# Designing an antibody Fv against a DUF3343 domain-containing protein

The target is a DUF3343 domain-containing protein from Eggerthellaceae, possibly a single domain of it: MASFVIAFDSTHAAIAAQEVLKKPPNGADPVRFSVVSTPAEISAGCGISLSFEAETRINALETLALIHEFYQLASLYERVGDACERRFELLGGGLIGW

The starting Fv, with its heavy (H:) and light (L:) chains each numbered sequentially: VH: QVQLQESGAEVMKPGASVKISCKATGYTSDGGRMEWMKQRPGGGLEYIGEIHMQYGNTYYNEKFKGKATFTADTSSNTAYMQLSSLTSEDSAVYYCARSSRDSGYWGQGTTLTVSS VL: DIELTQSPATLSVTPGDSVSLSCRASQSVQELTHWYQQKSHEPPRLLIKYAKVLLSGIPSRFSGSGSGTDFTLSINSVETEDFGMYFCGQNFLFTETFGGGTKLEIK

Structure prediction before any mutation:
């Protein structure tokens, strides 16, 4: 399992995305997530992010795509490195340079 | 099954405006995002932008700001794209699409010819 | 914008040949490249998403590979129904872009 973060441009988007992950409208299984403070390494418009685990980067990108169908300005990062040297690698999304 | 039905071909004069419609029918579970693409003769595809059918928020490719305007009618499940100040460079086939890079539902295309 | 460059522009083959089509991005797009087939007078049809995930209903002779900047669509033993245009597209940034296409035609 790898660890991922979705960052948002607004608190409204972050809250609405939680509902999408709890009950996906496409009938997919709920995505288990935690609400976290947006990591300082991530430039975003909102101090709240969603943290979750997935088996693969493609699985995580499918989660981002589900959120993008409802809220366009969200970006997916993978947490890489260990606890002492964590980094966040952008995998895709709409929040670039914000 | 989702089907996207676009309005018919248009022949327009330079300087005019045109409104292309895209009606979604069938079951959808994808949240209502509708994308618009342009394809000129020779095959090049360009992303124009998108609209969320339920919430109305839009995103435009910078190249099409001021050219294209998106609207939607949720009661008829129909998206619209208006193209203004038409020139010959606007002659193309225009597609609406849902999840073009994920599920891949595309309309049949609307041919626009702008002739002087 | 992220530019996608497809090569070759045209690929002439006999049914049964195996082929590879190239898509190169001007900067890394990770896995966010998708492949489309377009036949004459039809809209594009999504074949492969995220560089390598084959959509349901697409024949297994199609496959995709690559990550970052260099991507490949492979067709193992081309069939007559495979002739047409092939595009790559990326959505790594919010503004999507597409390659210029590769025409697969009968020799």
């Amino acid at each position: 399992m790898a660890s991922f973060v979705i960052a948002f441009d607004s608190t409204h988007a972050a809250i609405a995305a939680q509902e999408v992950l709890k009950k996906p409208p496409n009938g997919a299984d709920p995505v288990r997530f935690s609400v976290v403070s947006t990591p300082a390494e991530i430039s975003a418009g909102c101090g709240i992010s969603l943290s979750f685990e997935a088996e693969t980067r493609i699985n995580a990108l499918e989660t981002l795509a589900l959120i993008h169908e409802f809220y366009q300005l969200a970006s997916l990062y993978e947490r890489v490195g260990d606890a002492c040297e964590r980094r966040f690698e952008l995998l895709g999304g709409g929040l670039i340079g914000w | 099954q989702v089907q996207l039905q676009e309005s018919g071909a248009e022949v327009m004069k330079p300087g005019a405006s045109v409104k292309i419609s895209c009606k979604a029918t069938g079951y959808t579970s994808d949240g209502g995002r509708m994308e618009w693409m342009k394809q000129r003769p020779g095959g090049g595809l360009e992303y124009i932008g998108e609209i969320h059918m339920q919430y109305g928020n839009t995103y435009y490719n910078e190249k099409f700001k001021g050219k294209a305007t998106f609207t939607a009618d949720t009661s008829s499940n129909t998206a619209y794209m208006q193209l203004s100040s038409l020139t010959s460079e606007d002659s193309a086939v225009y597609y609406c699409a849902r999840s073009s890079r994920d599920s891949g539902y595309w309309g049949q295309g609307t041919t626009l010819t702008v002739s002087s | 914008d992220i530019e996608l460059t497809q090569s070759p522009a045209t690929l002439s083959v006999t049914p049964g040949d195996s082929v590879s089509l190239s898509c190169r991005a001007s900067q890394s797009v990770q896995e966010l490249t998708h492949w489309y087939q377009q036949k004459s007078h039809e809209p594009p049809r999504l074949l492969i998403k995220y560089a390598k995930v084959l959509l349901s209903g697409i024949p297994s002779r199609f496959s995709g590979s690559g990550s970052g900047t260099d991507f490949t669509l492979s067709i193992n033993s081309v069939e007559t129904e495979d002739f047409g245009m092939y595009f790559c597209g990326q959505n790594f940034l919010f503004t999507e872009t597409f390659g210029g296409g590769t025409k697969l035609e009968i020799k």

Every structure and outcome here is a computational prediction, and none comes from a laboratory measurement.

## The heavy and light loops around the target helix

What happens when the starting design, our first incumbent, takes H:Ser99→Asp / L:Leu32→Phe? Predicted affinity decreases sharply. In the incumbent, H:Ser99 hydrogen-bonds to target Glu69 and L:Leu32 rests against target Leu61, but the variant cannot be placed reliably. Aspartate may repel the glutamate, or phenylalanine may crowd the helix; this round cannot separate the two.

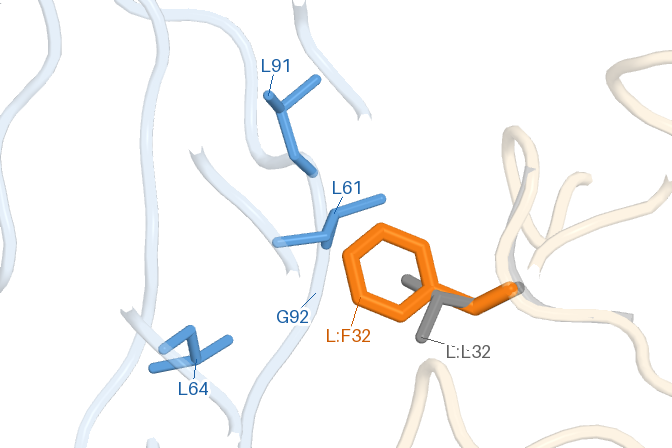
L:Leu32→Phe is overlaid on the incumbent's pose near target Leu61 and Leu91, with the old side chain gray, the new one orange and target residues blue. Throughout, dashed lines are the polar contacts of just the one model drawn; the text counts only contacts that most of the models share.

How does H:Asp30→Thr / H:Asn57→Asp compare? Predicted binding is essentially unchanged, and the incumbent stays. H:Thr30 grazes target Phe70 where aspartate had no lasting contact, and H:57 only brushes target Gln72 with either side chain. Nearby, H:His52 trades a hydrogen bond to the backbone of target Glu69 for contact with Tyr71.

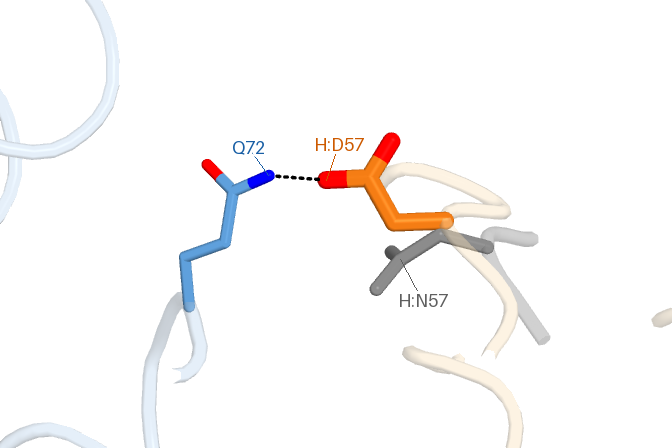
H:Asn57→Asp is shown beside target Gln72.

What comes of H:Ser29→Tyr / H:Gly31→Lys / L:Glu31→His / L:Phe92→Leu? The variant is expected to be a much weaker binder, with no dependable pose. The first three positions had little or no contact, whereas L:Phe92 lay across target Leu90, Leu91 and Gly92 and shared a backbone hydrogen bond with Gly93. Losing that ring is a plausible cause, though any of the edits could contribute.

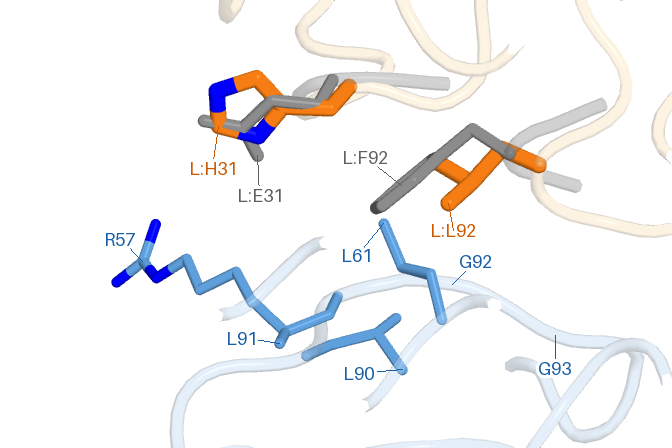
L:Phe92→Leu and L:Glu31→His are overlaid on the incumbent's pose near target Arg57, Leu61 and Leu90 through Gly93.

Does H:Asp30→Thr / L:Phe94→Gln make a difference? The modelled interaction stays about as strong, and the edits are not kept. H:30 remains out of steady contact. L:Phe94 leaned on target Gln72, Leu73 and Gly94, while glutamine merely skims Gly93, and H:His52 again loses its hydrogen bond. The ring at L:94 appears to contribute less than its contacts suggest.

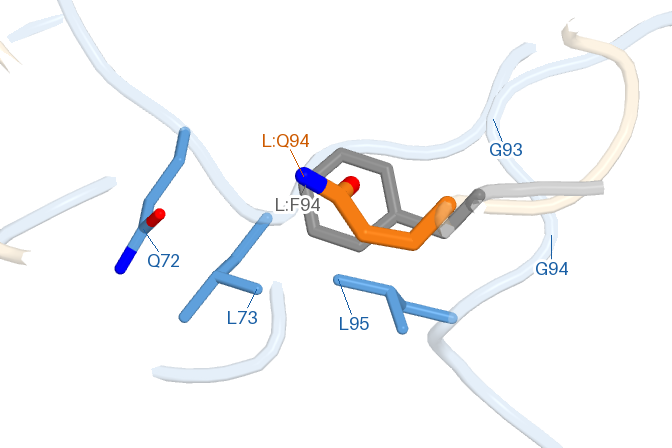
L:Phe94→Gln appears with target Gln72, Leu73, Gly93 and Gly94.

Where does H:Asp30→His / H:Tyr55→Phe / L:Glu31→Trp / L:Leu93→Ser lead? By the model, this design is far less likely to bind, and its placement is uncertain. H:Asp30 had no stable partner, and the others made only glancing contact: H:Tyr55 with target Phe70 and Tyr71, L:Glu31 with target Arg57 and Leu61, and L:Leu93 with target Gly93. Such faint contacts do not explain the loss.

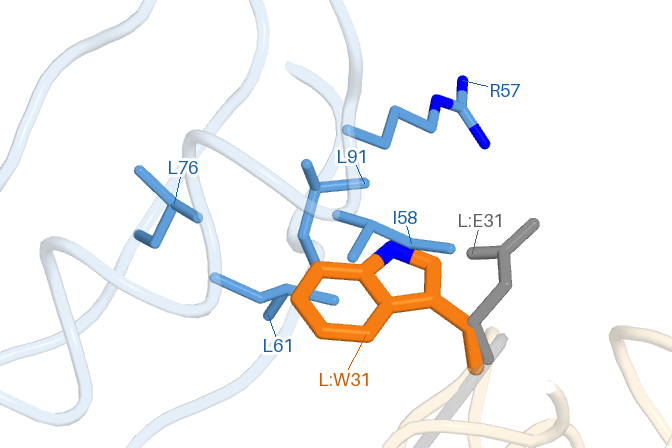
L:Glu31→Trp is superimposed on the incumbent's pose near target Arg57, Ile58 and Leu61.

## Around target Glu69 and along the light-chain face

What does H:Gly31→Tyr / H:His52→Tyr do? Predicted affinity increases, and this design becomes the incumbent. In CDR-H2, H:His52 touched target Phe70 and hydrogen-bonded to the Glu69 backbone; H:Tyr52 instead lies against target Tyr71 and Gln72. H:Arg33 gains a backbone-to-backbone hydrogen bond with target Glu69, while H:Tyr31, like the glycine before it, hardly reaches the target. The larger ring at H:52 may suit the loop beyond the helix, but neither edit is tested alone.

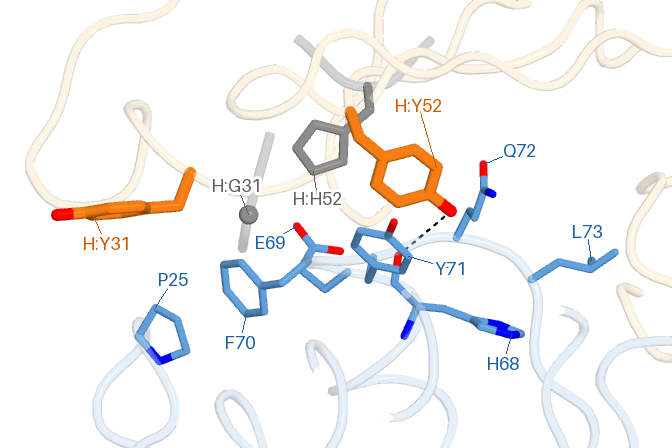
H:His52→Tyr and H:Gly31→Tyr are drawn with target Pro25 and His68 through Leu73.

How does this incumbent respond to H:Arg33→Asn / H:Tyr52→Thr / H:Thr58→Ser / L:Leu32→Tyr? Predicted binding is greatly reduced, and no trustworthy pose emerges. H:Arg33 formed a salt bridge with target Glu69 and a hydrogen bond to the His68 backbone, and asparagine lacks both its charge and its reach. The round also removes the H:52 ring and adds bulk beside target Leu61, so several causes are possible. H:Thr58 had no steady contact.

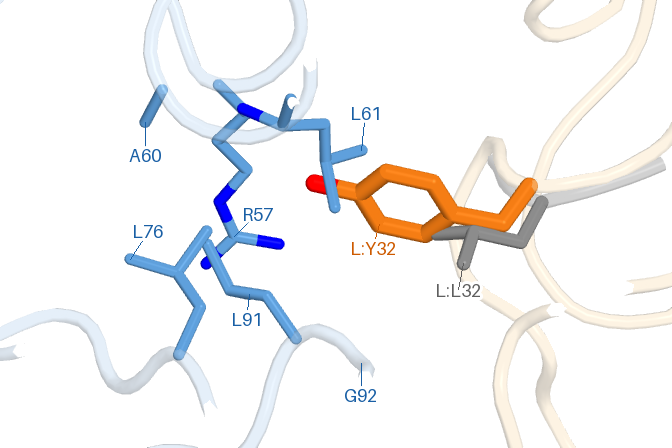
L:Leu32→Tyr is set on the incumbent's pose among target Arg57, Leu61 and Leu91.

And H:Arg33→His / L:Gln30→Val? The modelled interaction gets weaker. Histidine only grazes target His68 and Glu69, giving up the salt bridge, and H:Ser99 loses its bond to that glutamate too. L:Val30 still touches target Leu91 but lacks glutamine's hydrogen bonds to Glu89 and the Leu90 backbone. The lost polar contacts on either chain could be responsible.

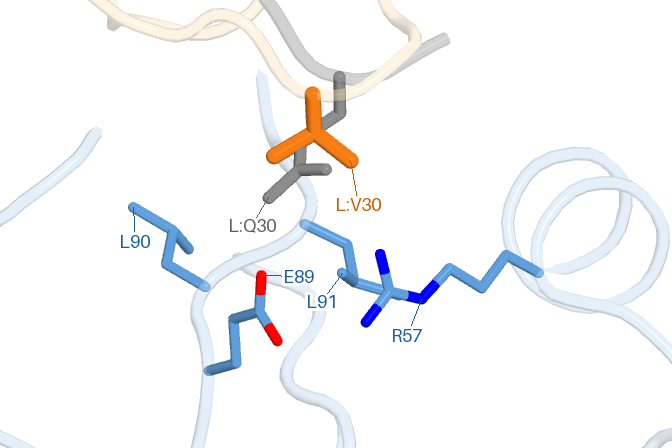
L:Gln30→Val is shown with target Arg57, Glu89, Leu90 and Leu91.

What is the effect of L:Glu31→Gln alone? Predicted affinity decreases steeply, and the model cannot settle on a pose. This CDR-L1 glutamate only brushed target Arg57 and Leu61, so direct contacts do not account for the result. Its negative charge may attract Arg57 from a distance, which would also fit the earlier rounds containing histidine and tryptophan here.

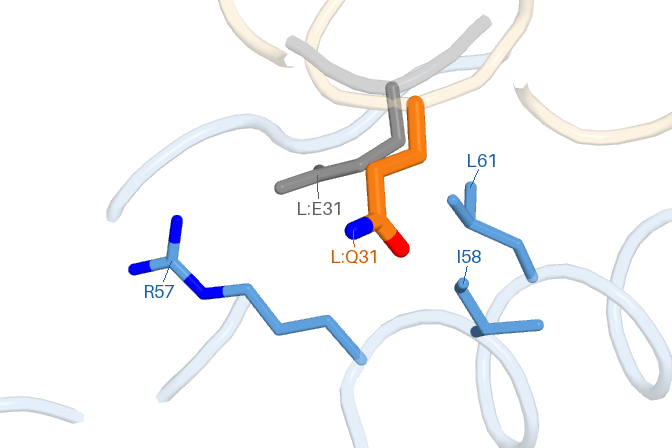
L:Glu31→Gln is overlaid on the incumbent's pose beside target Arg57, Ile58 and Leu61.

What about H:Arg33→Val by itself? This is expected to be a far weaker binder. No reliable complex is predicted, and a short, nonpolar side chain cannot reproduce arginine's salt bridge to target Glu69 or its bond to the His68 backbone. Because the edit stands alone, it points directly to the importance of this CDR-H1 arginine.

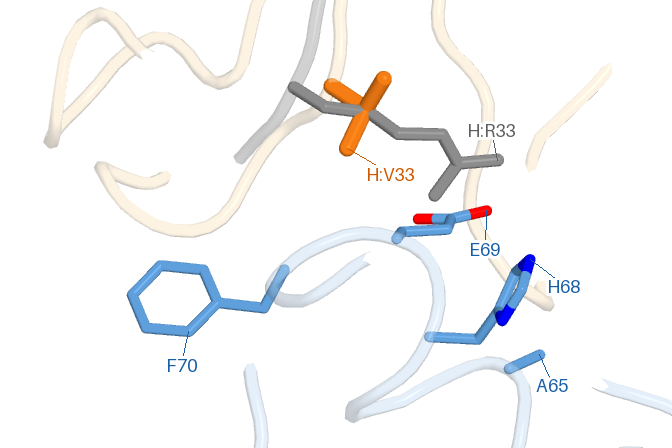
H:Arg33→Val appears with target Ala65, His68, Glu69 and Phe70.

How does H:Arg33→Ile / L:Phe92→Leu fare? The model makes it much less likely to bind and finds no convincing placement. Isoleucine offers no charge to target Glu69, and leucine has less flat surface than phenylalanine to lay over target Leu90 through Gly92. Losing the arginine may be enough, so this round says little about L:92 itself.

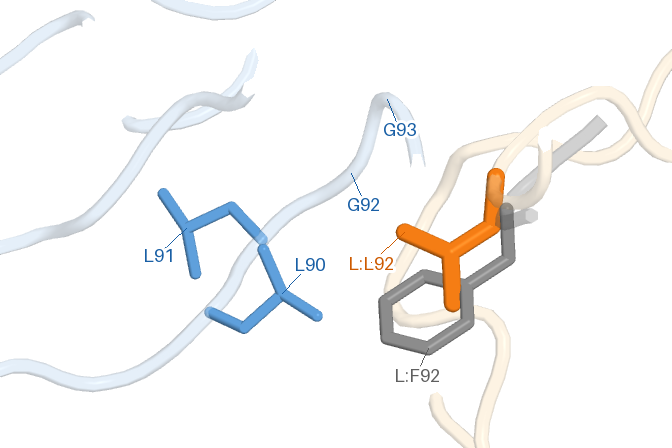
L:Phe92→Leu is superimposed on the incumbent's pose along target Leu90 through Gly93.

## CDR-H3 and the neighboring loops

What follows from H:Asp102→Leu? Predicted binding is improved, and the edit joins the incumbent. Aspartate had no lasting contact, whereas leucine sits against Ala65 on the target helix. Elsewhere, H:Tyr52 gains contact with target Glu69, and H:Tyr59 and L:Phe94 with target Gln72. Leucine probably helps by covering a small nonpolar patch, by removing a negative charge near target Glu62 and Glu69, or both.

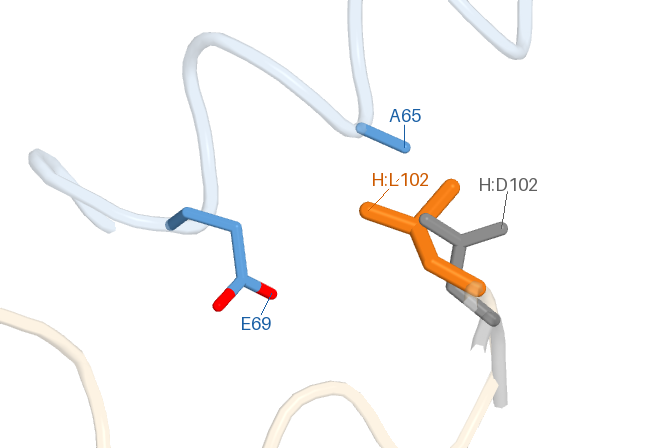
H:Asp102→Leu is drawn beside target Ala65 and Glu69.

Where does H:Leu102→Tyr / L:Leu32→Tyr / L:Phe92→Thr / L:Phe94→Ile take the design? The modelled interaction gets much weaker, leaving no dependable pose. Tyrosines replace the leucines that met target Ala65 and Leu61, while smaller, branched residues replace the rings at target Leu91 and Gln72. Crowding and lost packing are both plausible, and no single edit can be blamed.

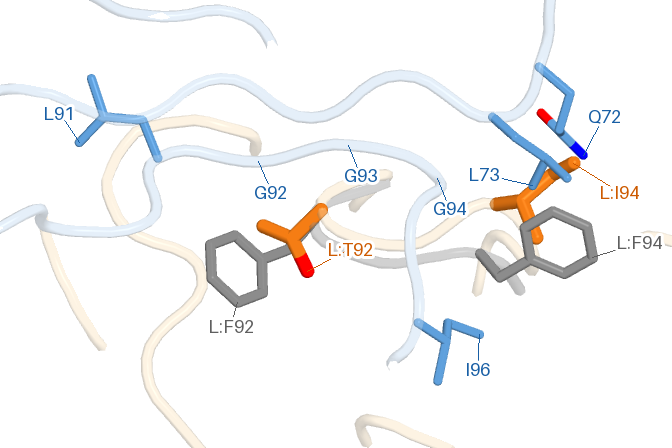
L:Phe94→Ile and L:Phe92→Thr are set on the incumbent's pose near target Gln72, Leu73 and Leu91 through Gly94.

What does the model make of H:Arg33→Tyr / L:Gln30→Val? Predicted affinity decreases by a wide margin, and the binding position is unresolved. Tyrosine is large but cannot form arginine's salt bridge with target Glu69. Valine again removes the amide that bonded to target Glu89 and Leu90, so both edits may carry a cost.

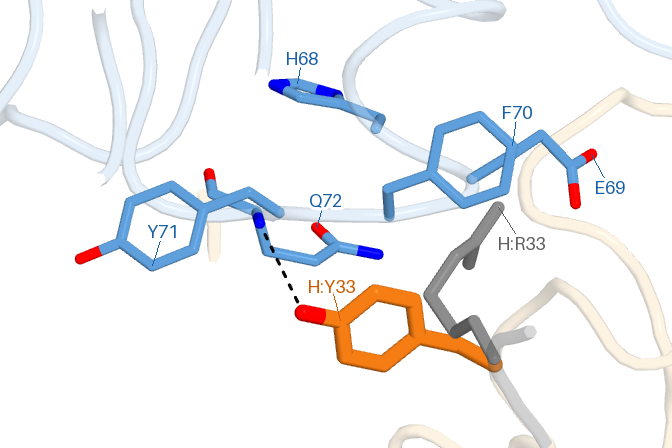
H:Arg33→Tyr is shown with target His68 through Gln72.

## The target's Gln72 loop and its surroundings

What happens with H:Tyr31→Gly / H:Tyr55→Asn / L:Phe94→Asn / L:Thr95→Leu? The variant is expected to be a stronger binder and becomes the incumbent. In CDR-L3, L:Phe94 simply rested on target Gln72; asparagine hydrogen-bonds to the backbones of target Gln72 and Gly94 and nestles against Gln72, Gly93 and Trp98. L:Leu95 also reaches target Trp98, where threonine had no steady partner.

On the heavy chain, the restored H:Gly31 shares a backbone hydrogen bond with target Glu69, while H:Asn55 gives up contact with target Tyr71 and only skims Phe70. H:Ser29 now bonds to the backbone of target Asn26, and H:Asp30 meets target Pro25, though it also nears the like-charged Glu69. Matching an amide to exposed backbone and a leucine to tryptophan may explain the gain, but the four edits are not separated.

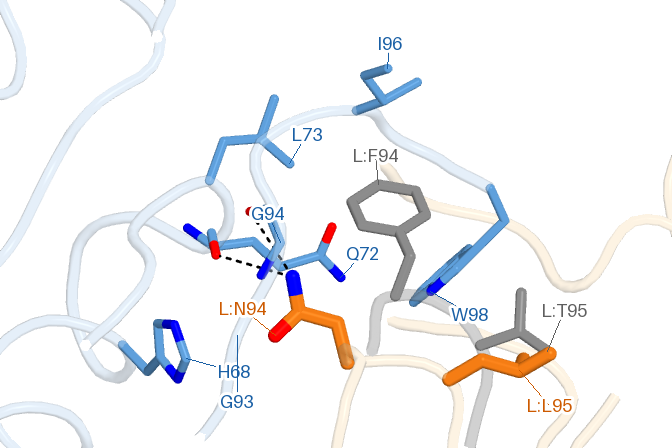
L:Phe94→Asn and L:Thr95→Leu appear with target Gln72, Gly93, Gly94 and Trp98.

How does H:Tyr52→His / L:Asn94→Phe, which restores two starting residues, compare? Predicted binding is reduced. H:Tyr52 spanned target His68 through Gln72, bonding to the backbone at both ends. Histidine makes hydrogen bonds of its own but covers only target Phe70 through Gln72. L:Phe94 keeps contact with target Gln72 without asparagine's bonds, H:Gly31 loses its bond to target Glu69, and H:Tyr47 leaves target Trp98. Either reversal could account for the apparently looser fit.

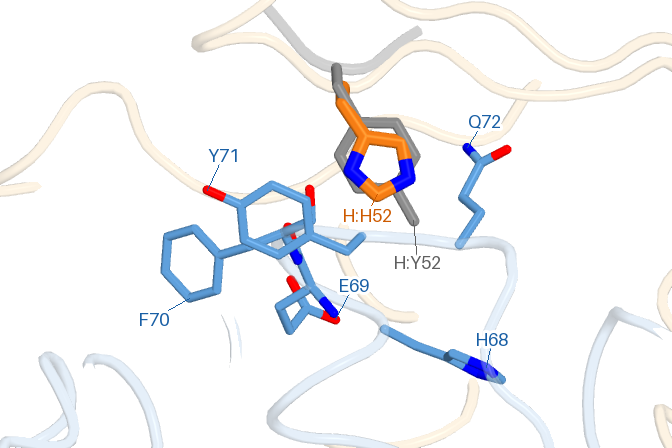
H:Tyr52→His is drawn against target His68 through Gln72.

What results from H:Tyr52→Asp / H:Leu102→Arg? By the model, the variant is far less likely to bind, and the incumbent stays. H:Arg102 retains leucine's contacts with target Ala65 and Glu69, reaches Leu66, and adds salt bridges to Glu62 and Glu69. However, H:Asp52 only grazes target Phe70, and CDR-H1 loses its hold on target Pro25 and Asn26. The new salt bridges seem unable to offset the lost aromatic packing, although arginine is not tested alone.

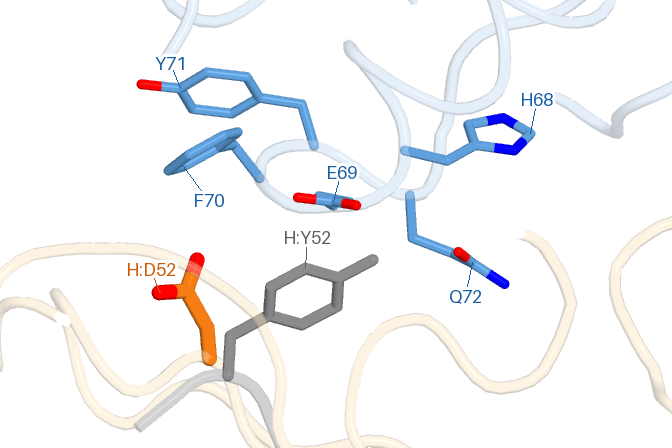
H:Tyr52→Asp is shown beside target His68 through Gln72.

## The whole interface

The best design overall carries H:His52→Tyr / H:Tyr55→Asn / H:Asp102→Leu / L:Phe94→Asn / L:Thr95→Leu. Its predicted binding is greatly improved over the start, and its interface is modelled with confidence.

Its sequence is: VH: QVQLQESGAEVMKPGASVKISCKATGYTSDGGRMEWMKQRPGGGLEYIGEIYMQNGNTYYNEKFKGKATFTADTSSNTAYMQLSSLTSEDSAVYYCARSSRLSGYWGQGTTLTVSS VL: DIELTQSPATLSVTPGDSVSLSCRASQSVQELTHWYQQKSHEPPRLLIKYAKVLLSGIPSRFSGSGSGTDFTLSINSVETEDFGMYFCGQNFLNLETFGGGTKLEIK

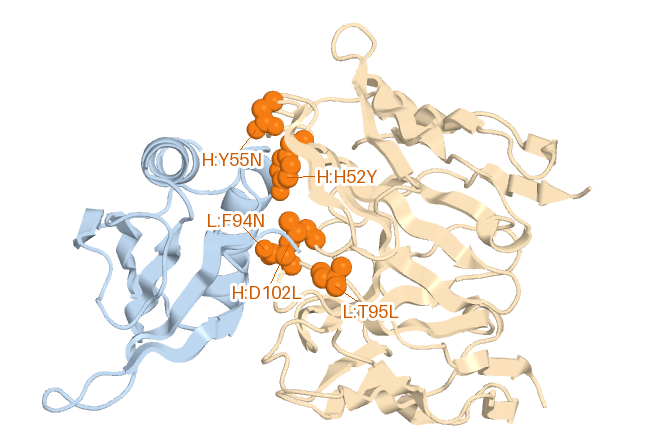
The whole final complex shows the target in pale blue, the binder in pale orange and the side chains that differ from the start as orange spheres.

On the heavy chain, the predictions favor a long, positive side chain facing target Glu69, supplied by H:Arg33 and supported by a hydrogen bond from H:Ser99. They favor leucine over aspartate at H:102, above target Ala65. Combined edits also point to tyrosine at H:52, spread across target His68 through Gln72.

On the light chain, they favor glutamate at L:31 and, again from combined edits, a small amide at L:94 for the target's loop backbone with leucine at L:95 for target Trp98. The best design retains L:Gln30 for hydrogen bonds to the target strand, L:Phe92 to cover that strand, and L:Leu32 against target Leu61. L:Tyr50 on the target helix and the salt bridge from L:Lys49 to target Glu62 also belong to the interface, though no round tests them.

The predictions argue against replacing H:Arg33 or neutralizing L:Glu31. Less directly, they disfavor aspartate at H:52 or H:99, aromatic bulk at L:32, and smaller side chains at L:92.